Designing a minibinder against a Sulfurovum beta-lactamase

How can a small helical protein grip a surface where oily and charged side chains sit side by side? The site on this target, a protein from an unclassified Sulfurovum annotated as a beta-lactamase, is largely helical and mixes leucines and aromatic rings with acids, bases and amides. A binder must cover the nonpolar patches without leaving nearby charges buried and unpaired. All structures and binding outcomes here come from computation, and none has been measured.

Target sequence: MATLQEAIDAFNNNELELSFKLFHELKSTNDADVLFYIGLHYKEGYGTAVDMDNALYYWKKANNKGSLDAKYRLLEITQTTSQCCKN

Starting binder: SNEEEKERMKERINKILKMLKRIMDMLIRMRREVGDKDPELKEEIREMQKIVLDMMEVLMDMLEELN

The predicted pose of the binder on its target:
Amino acid sequence: MATLQEAIDAFNNNELELSFKLFHELKSTNDADVLFYIGLHYKEGYGTAVDMDNALYYWKKANNKGSLDAKYRLLEITQTTSQCCKN
Amino acid sequence: SNEEEKERMKERINKILKMLKRIMDMLIRMRREVGDKDPELKEEIREMQKIVLDMMEVLMDMLEELN
Repeated sequence: MATLQEAIDAFNNNELELSFKLFHELKSTNDADVLFYIGLHYKEGYGTAVDMDNALYYWKKANNKGSLDAKYRLLEITQTTSQCCKN
Repeated sequence: SNEEEKERMKERINKILKMLKRIMDMLIRMRREVGDKDPELKEEIREMQKIVLDMMEVLMDMLEELN
């Protein structure tokens, strides 16, 4: 099983397919940072196709586990969606 | 008019929200740079993140009330 640091290192080295694989191997830990990064990969299409449903699913789980980064991302999405739909 | 006041207030709130997002981005970078090297500082940064998020939530609630 990969370590969190190995997954982060792959992400920072722009090895996004490896990064996505490594974070998914860590998914069973339910670590808030792991869940946050999985959501980020789905949101931006890092090593996977863009998938907003999965991005929201994993960021909601990360937020429930105490990820402040996930809470921030969820707030951003709420604000952007409201502004987009006003027109 | 009431609508002009609402639009001026929305502009002010969005300006503050932009400043809070910049602060949050700085806090995230600082937290990641600190990592596990200084757990006490990492926790202080997380407390600052909580404060910024609370302010953002208040301001977003105010925007919703103005719509």

The 67-residue binder meets the target mainly through two helices. Every mutation is in the binder, and each step is built on and compared with the running best, which begins as the starting design.

1. What does R31Y/L53M do? Predicted binding is greatly reduced, so the starting design stays. Binder R31, on the first helix, forms a salt bridge with target D69, while L53, on the second, rests against target L68, K71 and Y72. Tyrosine removes the charge and methionine reshapes the nonpolar contact. The mutant yields no reliable bound structure, so neither change can be singled out.

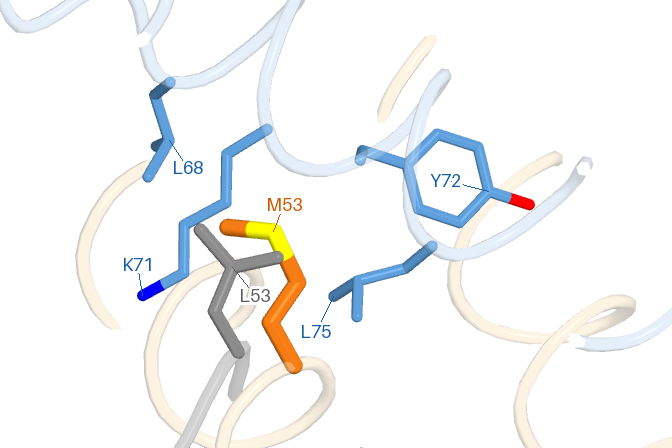
L53M is shown with target L68, K71, Y72 and L75, with the old side chain gray, the new one orange and target residues blue. Each close-up shows one of several predicted models, with close polar atoms joined by dashes; only those that persist from model to model count as bonds in the text.

2. How does I28M/Q49K fare? It is predicted to bind more tightly and becomes the running best. On the first helix, M28 keeps the isoleucine's contacts with target D69 and Y72 and also reaches target F36. On the second, K49 still lies against target L68 but replaces the glutamine's hydrogen bond to D69 with a salt bridge. Longer reach and charge pairing may both help, even though binder R31 leaves D69 and binder M60 leaves target T78.

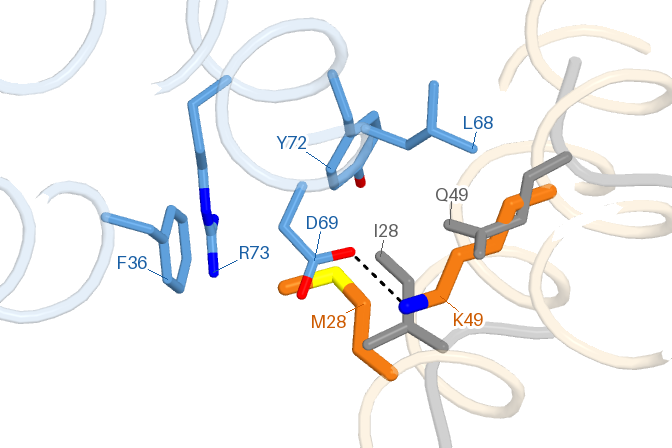
I28M and Q49K are shown with target F36, L68, D69, Y72 and R73.

3. What follows from V34H/D36M, late in the first helix? Predicted binding is improved, and both mutations are carried forward. Neither original residue has a lasting target contact, and H34 makes none. Binder M36, however, settles against target I8, and binder R32 now meets target N12. A new nonpolar contact is a plausible source of the gain, though the mutations are not tested separately.

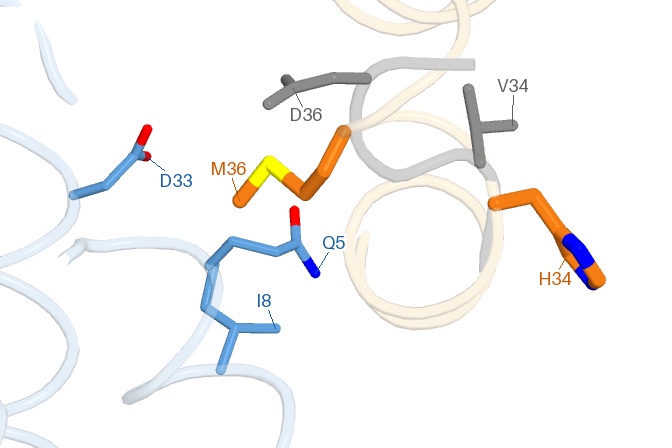
D36M and V34H are shown with target Q5, I8 and D33, with the old binder laid onto the new pose.

4. What is the effect of R31S/R46W/E57Q? The design is predicted to bind more weakly and is set aside. Binder R31, by now paired with target D33, becomes a serine with no steady partner. On the second helix, W46 keeps the contact with target L68 but loses the arginine's hydrogen bond to the target G66 backbone. Q57 gives up the salt bridge to target K71 and only grazes target L75. Binder N14 also releases target Q79. These losses seem to outweigh new contacts from binder M36 to target L4 and binder K42 to target D33.

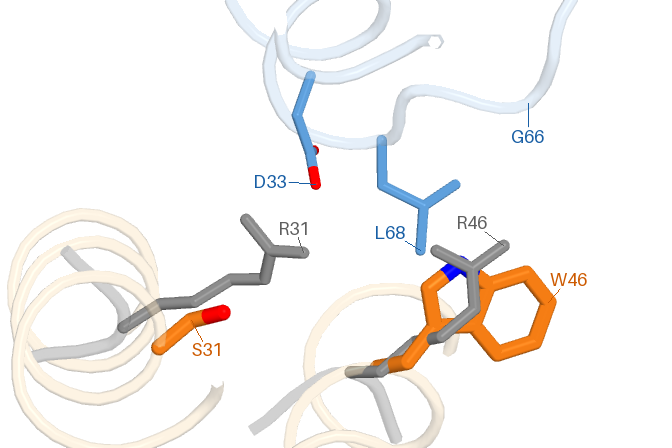
R46W and R31S are shown with target D33, G66 and L68.

5. What happens with N14D/K49W/E57V? The combination is predicted to be severely damaging and is dropped. In the running best, binder N14 hydrogen-bonds to target Q79, K49 pairs with target D69, and E57 pairs with target K71. The mutations make the amide an acid and both charged residues nonpolar. With no dependable complex to inspect, the cause remains open.

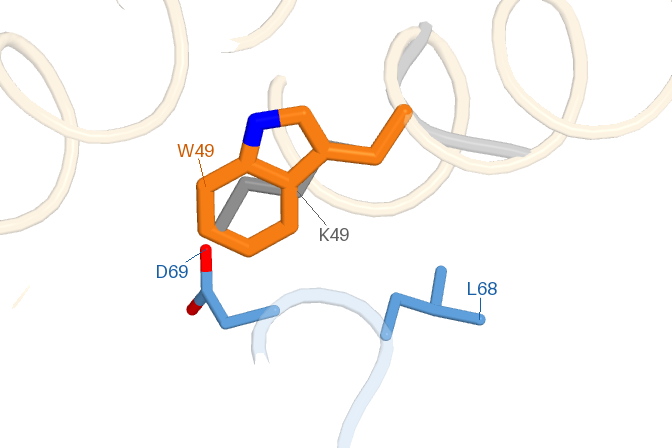
K49W is shown with target L68 and D69.

6. What about E57N/L63E, on the second helix? Predicted binding is essentially unchanged, and the running best stands. N57 loses the salt bridge to target K71 and most of the contact with target L75. E63 hydrogen-bonds to target Q83, which the leucine only brushed. Either the changes offset each other or neither matters much.

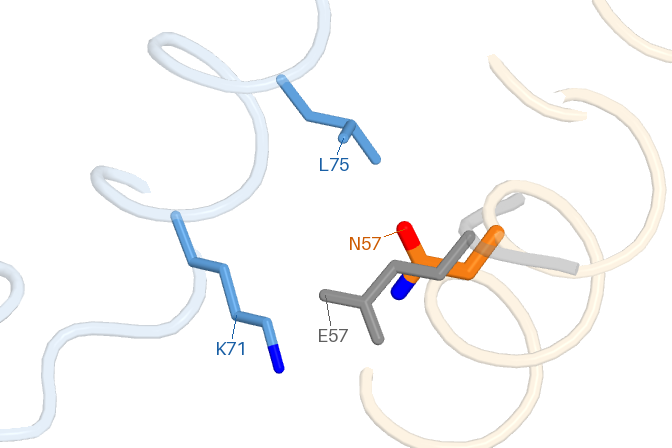
E57N is shown with target K71 and L75.

7. How does the design respond to M28Y/M36N? The pair is predicted to be tolerated but brings no gain, so it is not kept. Binder Y28 holds on to target F36 and D69 while trading target Y72 for Y37, and binder D25 loses its hydrogen bond to Y72. Binder N36 only skims target Q5 and I8. There seems to be room for a ring at position 28, which might compensate for the looser contact at 36.

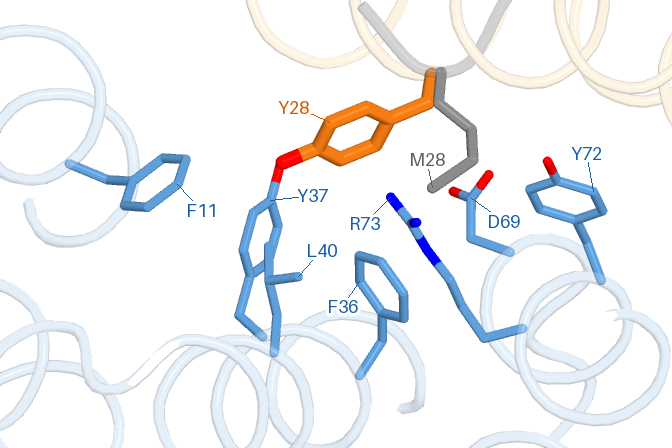
M28Y is shown with target F11, F36, Y37, L40, D69, Y72 and R73.

8. Where does K21L/K49Y lead? Predicted binding is sharply reduced, and the pair is discarded. Binder K21, on the first helix, lies along target Y72 and hydrogen-bonds to target Q79. A leucine side chain cannot make that bond, and tyrosine at 49 cannot form a salt bridge with target D69. No trustworthy pose emerges. As in step 5, an aromatic residue replaces binder K49, which casts suspicion on that change without isolating it.

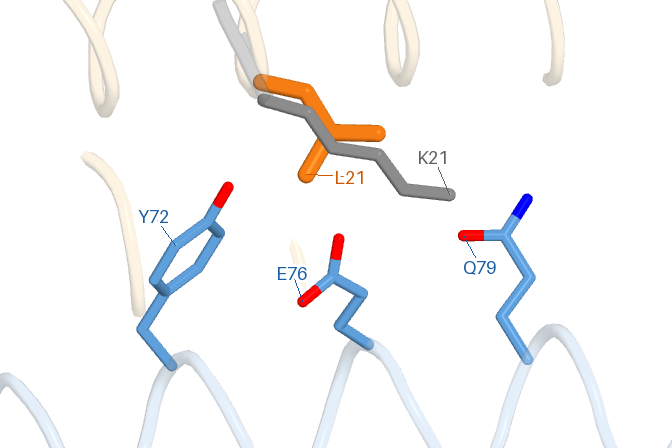
K21L is shown with target Y72, E76 and Q79.

9. What comes of R12E/K21M? Predicted binding stays about level, leaving the running best in place. Binder position 12, on the first helix, has no regular target partner with either charge. M21 loses the hydrogen bond to target Q79 but still lies against target Y72 and gains a backbone hydrogen bond with it. The lysine's charge therefore appears dispensable.

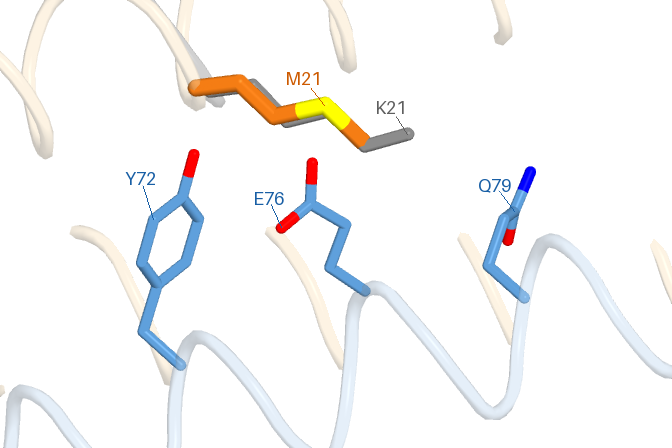
K21M is shown with target Y72, E76 and Q79.

10. What does M36D/P39G do? This version is predicted to bind more weakly and is not adopted. Restoring aspartate at binder position 36 swaps the packing on target I8 for glancing contacts with target L4, Q5 and I8. Position 39, early in the second helix, has no sustained contact as proline or glycine. An acid probably suits this largely nonpolar patch poorly, although glycine's flexibility could also contribute.

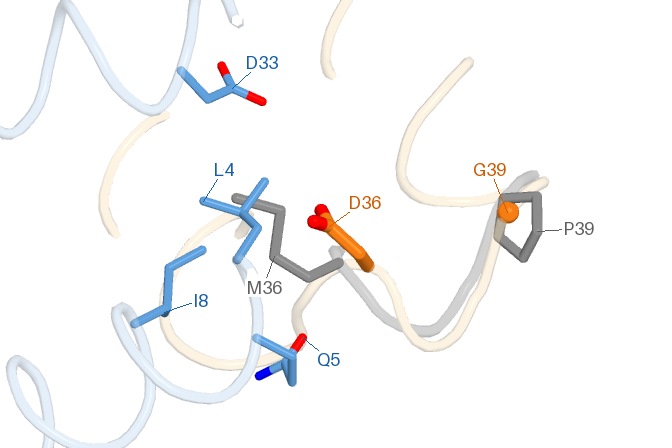
M36D and P39G are shown with target L4, Q5, I8 and D33.

11. How does D25F/R46W/K49R turn out? Predicted binding is heavily reduced, so none of it is kept. F25 loses the aspartate's hydrogen bond to target Y72 and finds no replacement. W46 again stays on target L68 without bonding to G66, while R49 preserves the lysine's contacts. Binder M28 leaves target F36 and D69, and binder N14 leaves target Q79. New salt bridges, from binder R31 to target D69 and binder D54 to target K71, apparently cannot make up for the disturbed first helix.

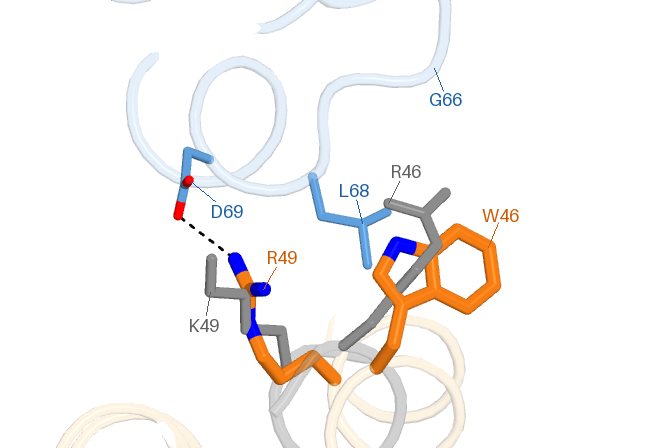
K49R and R46W are shown with target G66, L68 and D69.

12. What is the result of L17H/L53W? The mutant is predicted to bind far more weakly and is dropped. On the first helix, H17 hydrogen-bonds to target Q79, which the leucine scarcely reached, but binder N14 loses its own bond there. W53 contacts target K71 and L75 while abandoning L68 and Y72, and binder E57 loses both K71 and L75. The bulky ring may crowd the interface, despite new contacts from binder M28 to target R73 and binder R31 to target D69.

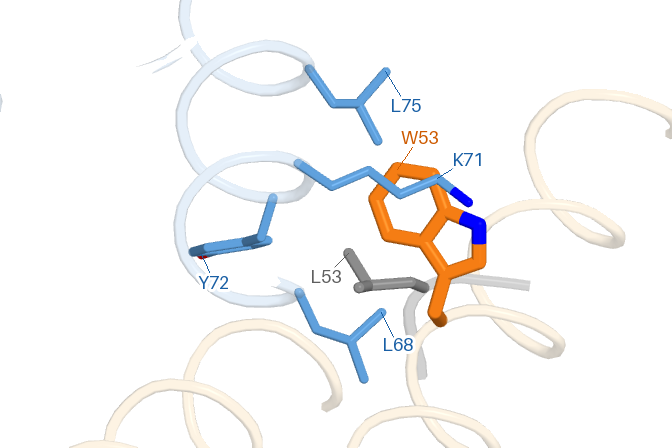
L53W is shown with target L68, K71, Y72 and L75.

13. What happens with M24H/M36Q? It is predicted to be strongly damaging, and the running best is retained. On the first helix, H24 lies against target Y72 just as the methionine does, while Q36 makes only faint contact with target Q5 and I8. The contacts do not explain so large a drop. Since a similar amide at 36 is tolerated in step 7, suspicion leans toward the polar histidine at 24.

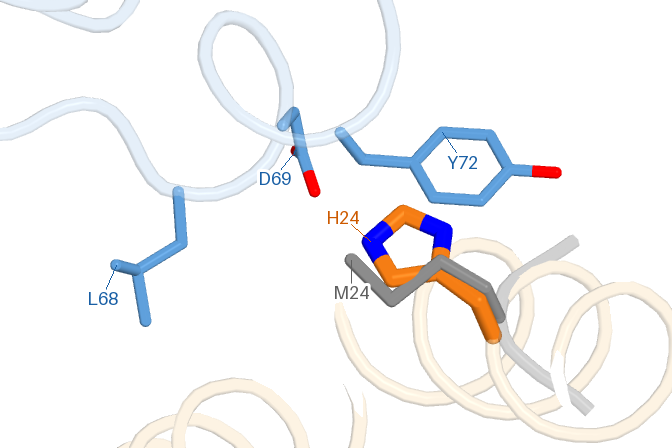
M24H is shown with target L68, D69 and Y72.

14. How does L17P/R31F fare? Predicted binding is reduced, and the pair is left behind. P17 grazes target Y72 instead of Q79, and F31 rests against target D33 without the arginine's salt bridge. Binder M28, R32 and M36 gain contacts with target Y37, I8 and L4, respectively. Meanwhile, binder D25 and M28 lose target Y72, and binder E57 loses target L75. Proline may distort the first helix, and the lost charge pair may add to the cost.

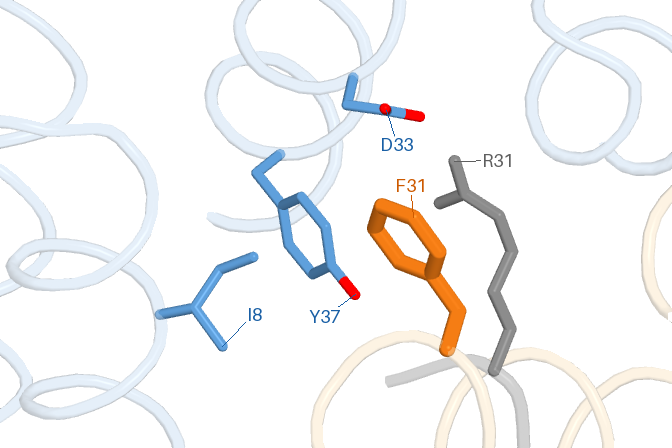
R31F is shown with target I8, D33 and Y37.

15. What follows from L53F/M56E, on the second helix? The design is predicted to bind much more weakly and is not kept. F53 retains target K71 and Y72 but shifts from L68 to L75, and E56 puts an acid where methionine lay against Y72. Binder N14, D25 and M28 lose their contacts with target Q79, Y72 and F36, respectively. Extra bulk, a partly buried charge or both could be unsettling the fit.

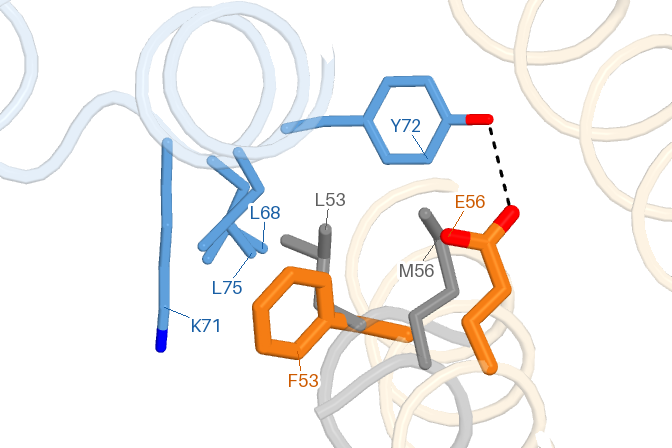
L53F and M56E are shown with target L68, K71, Y72 and L75.

16. What does K21M/D25E/E33K do, all on the first helix? It is predicted to be advantageous and becomes the running best. M21 trades the bond to target Q79 for a backbone hydrogen bond with target Y72 and lies against Y72 and E76. The longer E25 keeps the hydrogen bond to Y72, adds packing there and forms a salt bridge with target R73, despite sitting near the like-charged E76. Binder position 33 only brushes target N12 before and after. Because K21M brings no gain in step 9, E25 is a likely contributor, though it is not isolated.

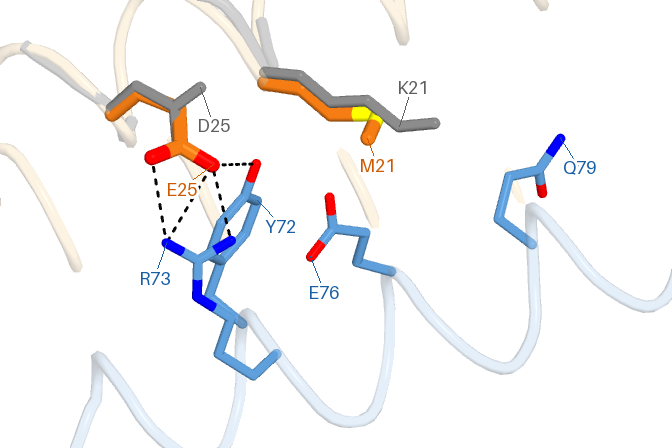
K21M and D25E are shown with target Y72, R73, E76 and Q79.

The best design overall carries K21M/D25E/I28M/E33K/V34H/D36M/Q49K. It is predicted to bind far more tightly than the starting design, and its interface is modelled with confidence.

Final binder: SNEEEKERMKERINKILKMLMRIMEMLMRMRRKHGMKDPELKEEIREMKKIVLDMMEVLMDMLEELN

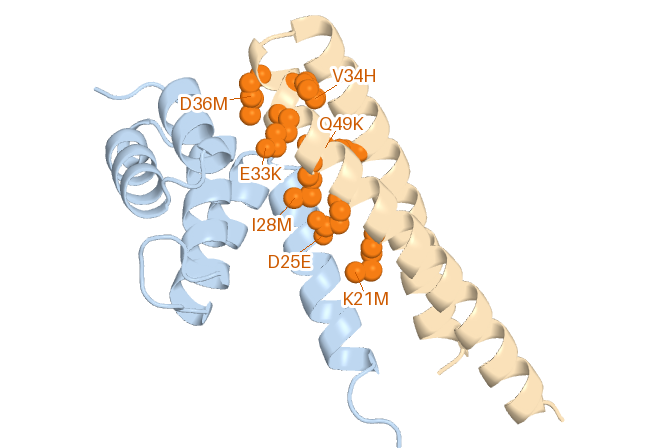
The whole final complex is shown with the target pale blue, the binder pale orange and side chains that differ from the start as orange spheres.

What does this target want from a binder? The predictions favor a nonpolar cradle around target Y72, built from methionines at binder positions 21, 24, 28 and 56 and leucine at 53. Binder M28 extends this surface to target F36, M60 covers target L75, and M36 adds an outlying contact with target I8.

Around that core, the predictions favor complementary charges: binder K49 for target D69, E25 for target R73 and R31 for target D33. Binder E57 pairs with target K71 but appears more replaceable. At the edges, binder N14 bonds to target Q79, R32 meets target F11, N12 and Y37, and R46 lies against target L68.

The predictions discourage aromatic residues at binder positions 25, 31, 46, 49 and 53, polar replacements at 24 and 56, an acid at 36, and proline within the first helix. Each of these appears only alongside other mutations, so they are cautions rather than proven individual causes.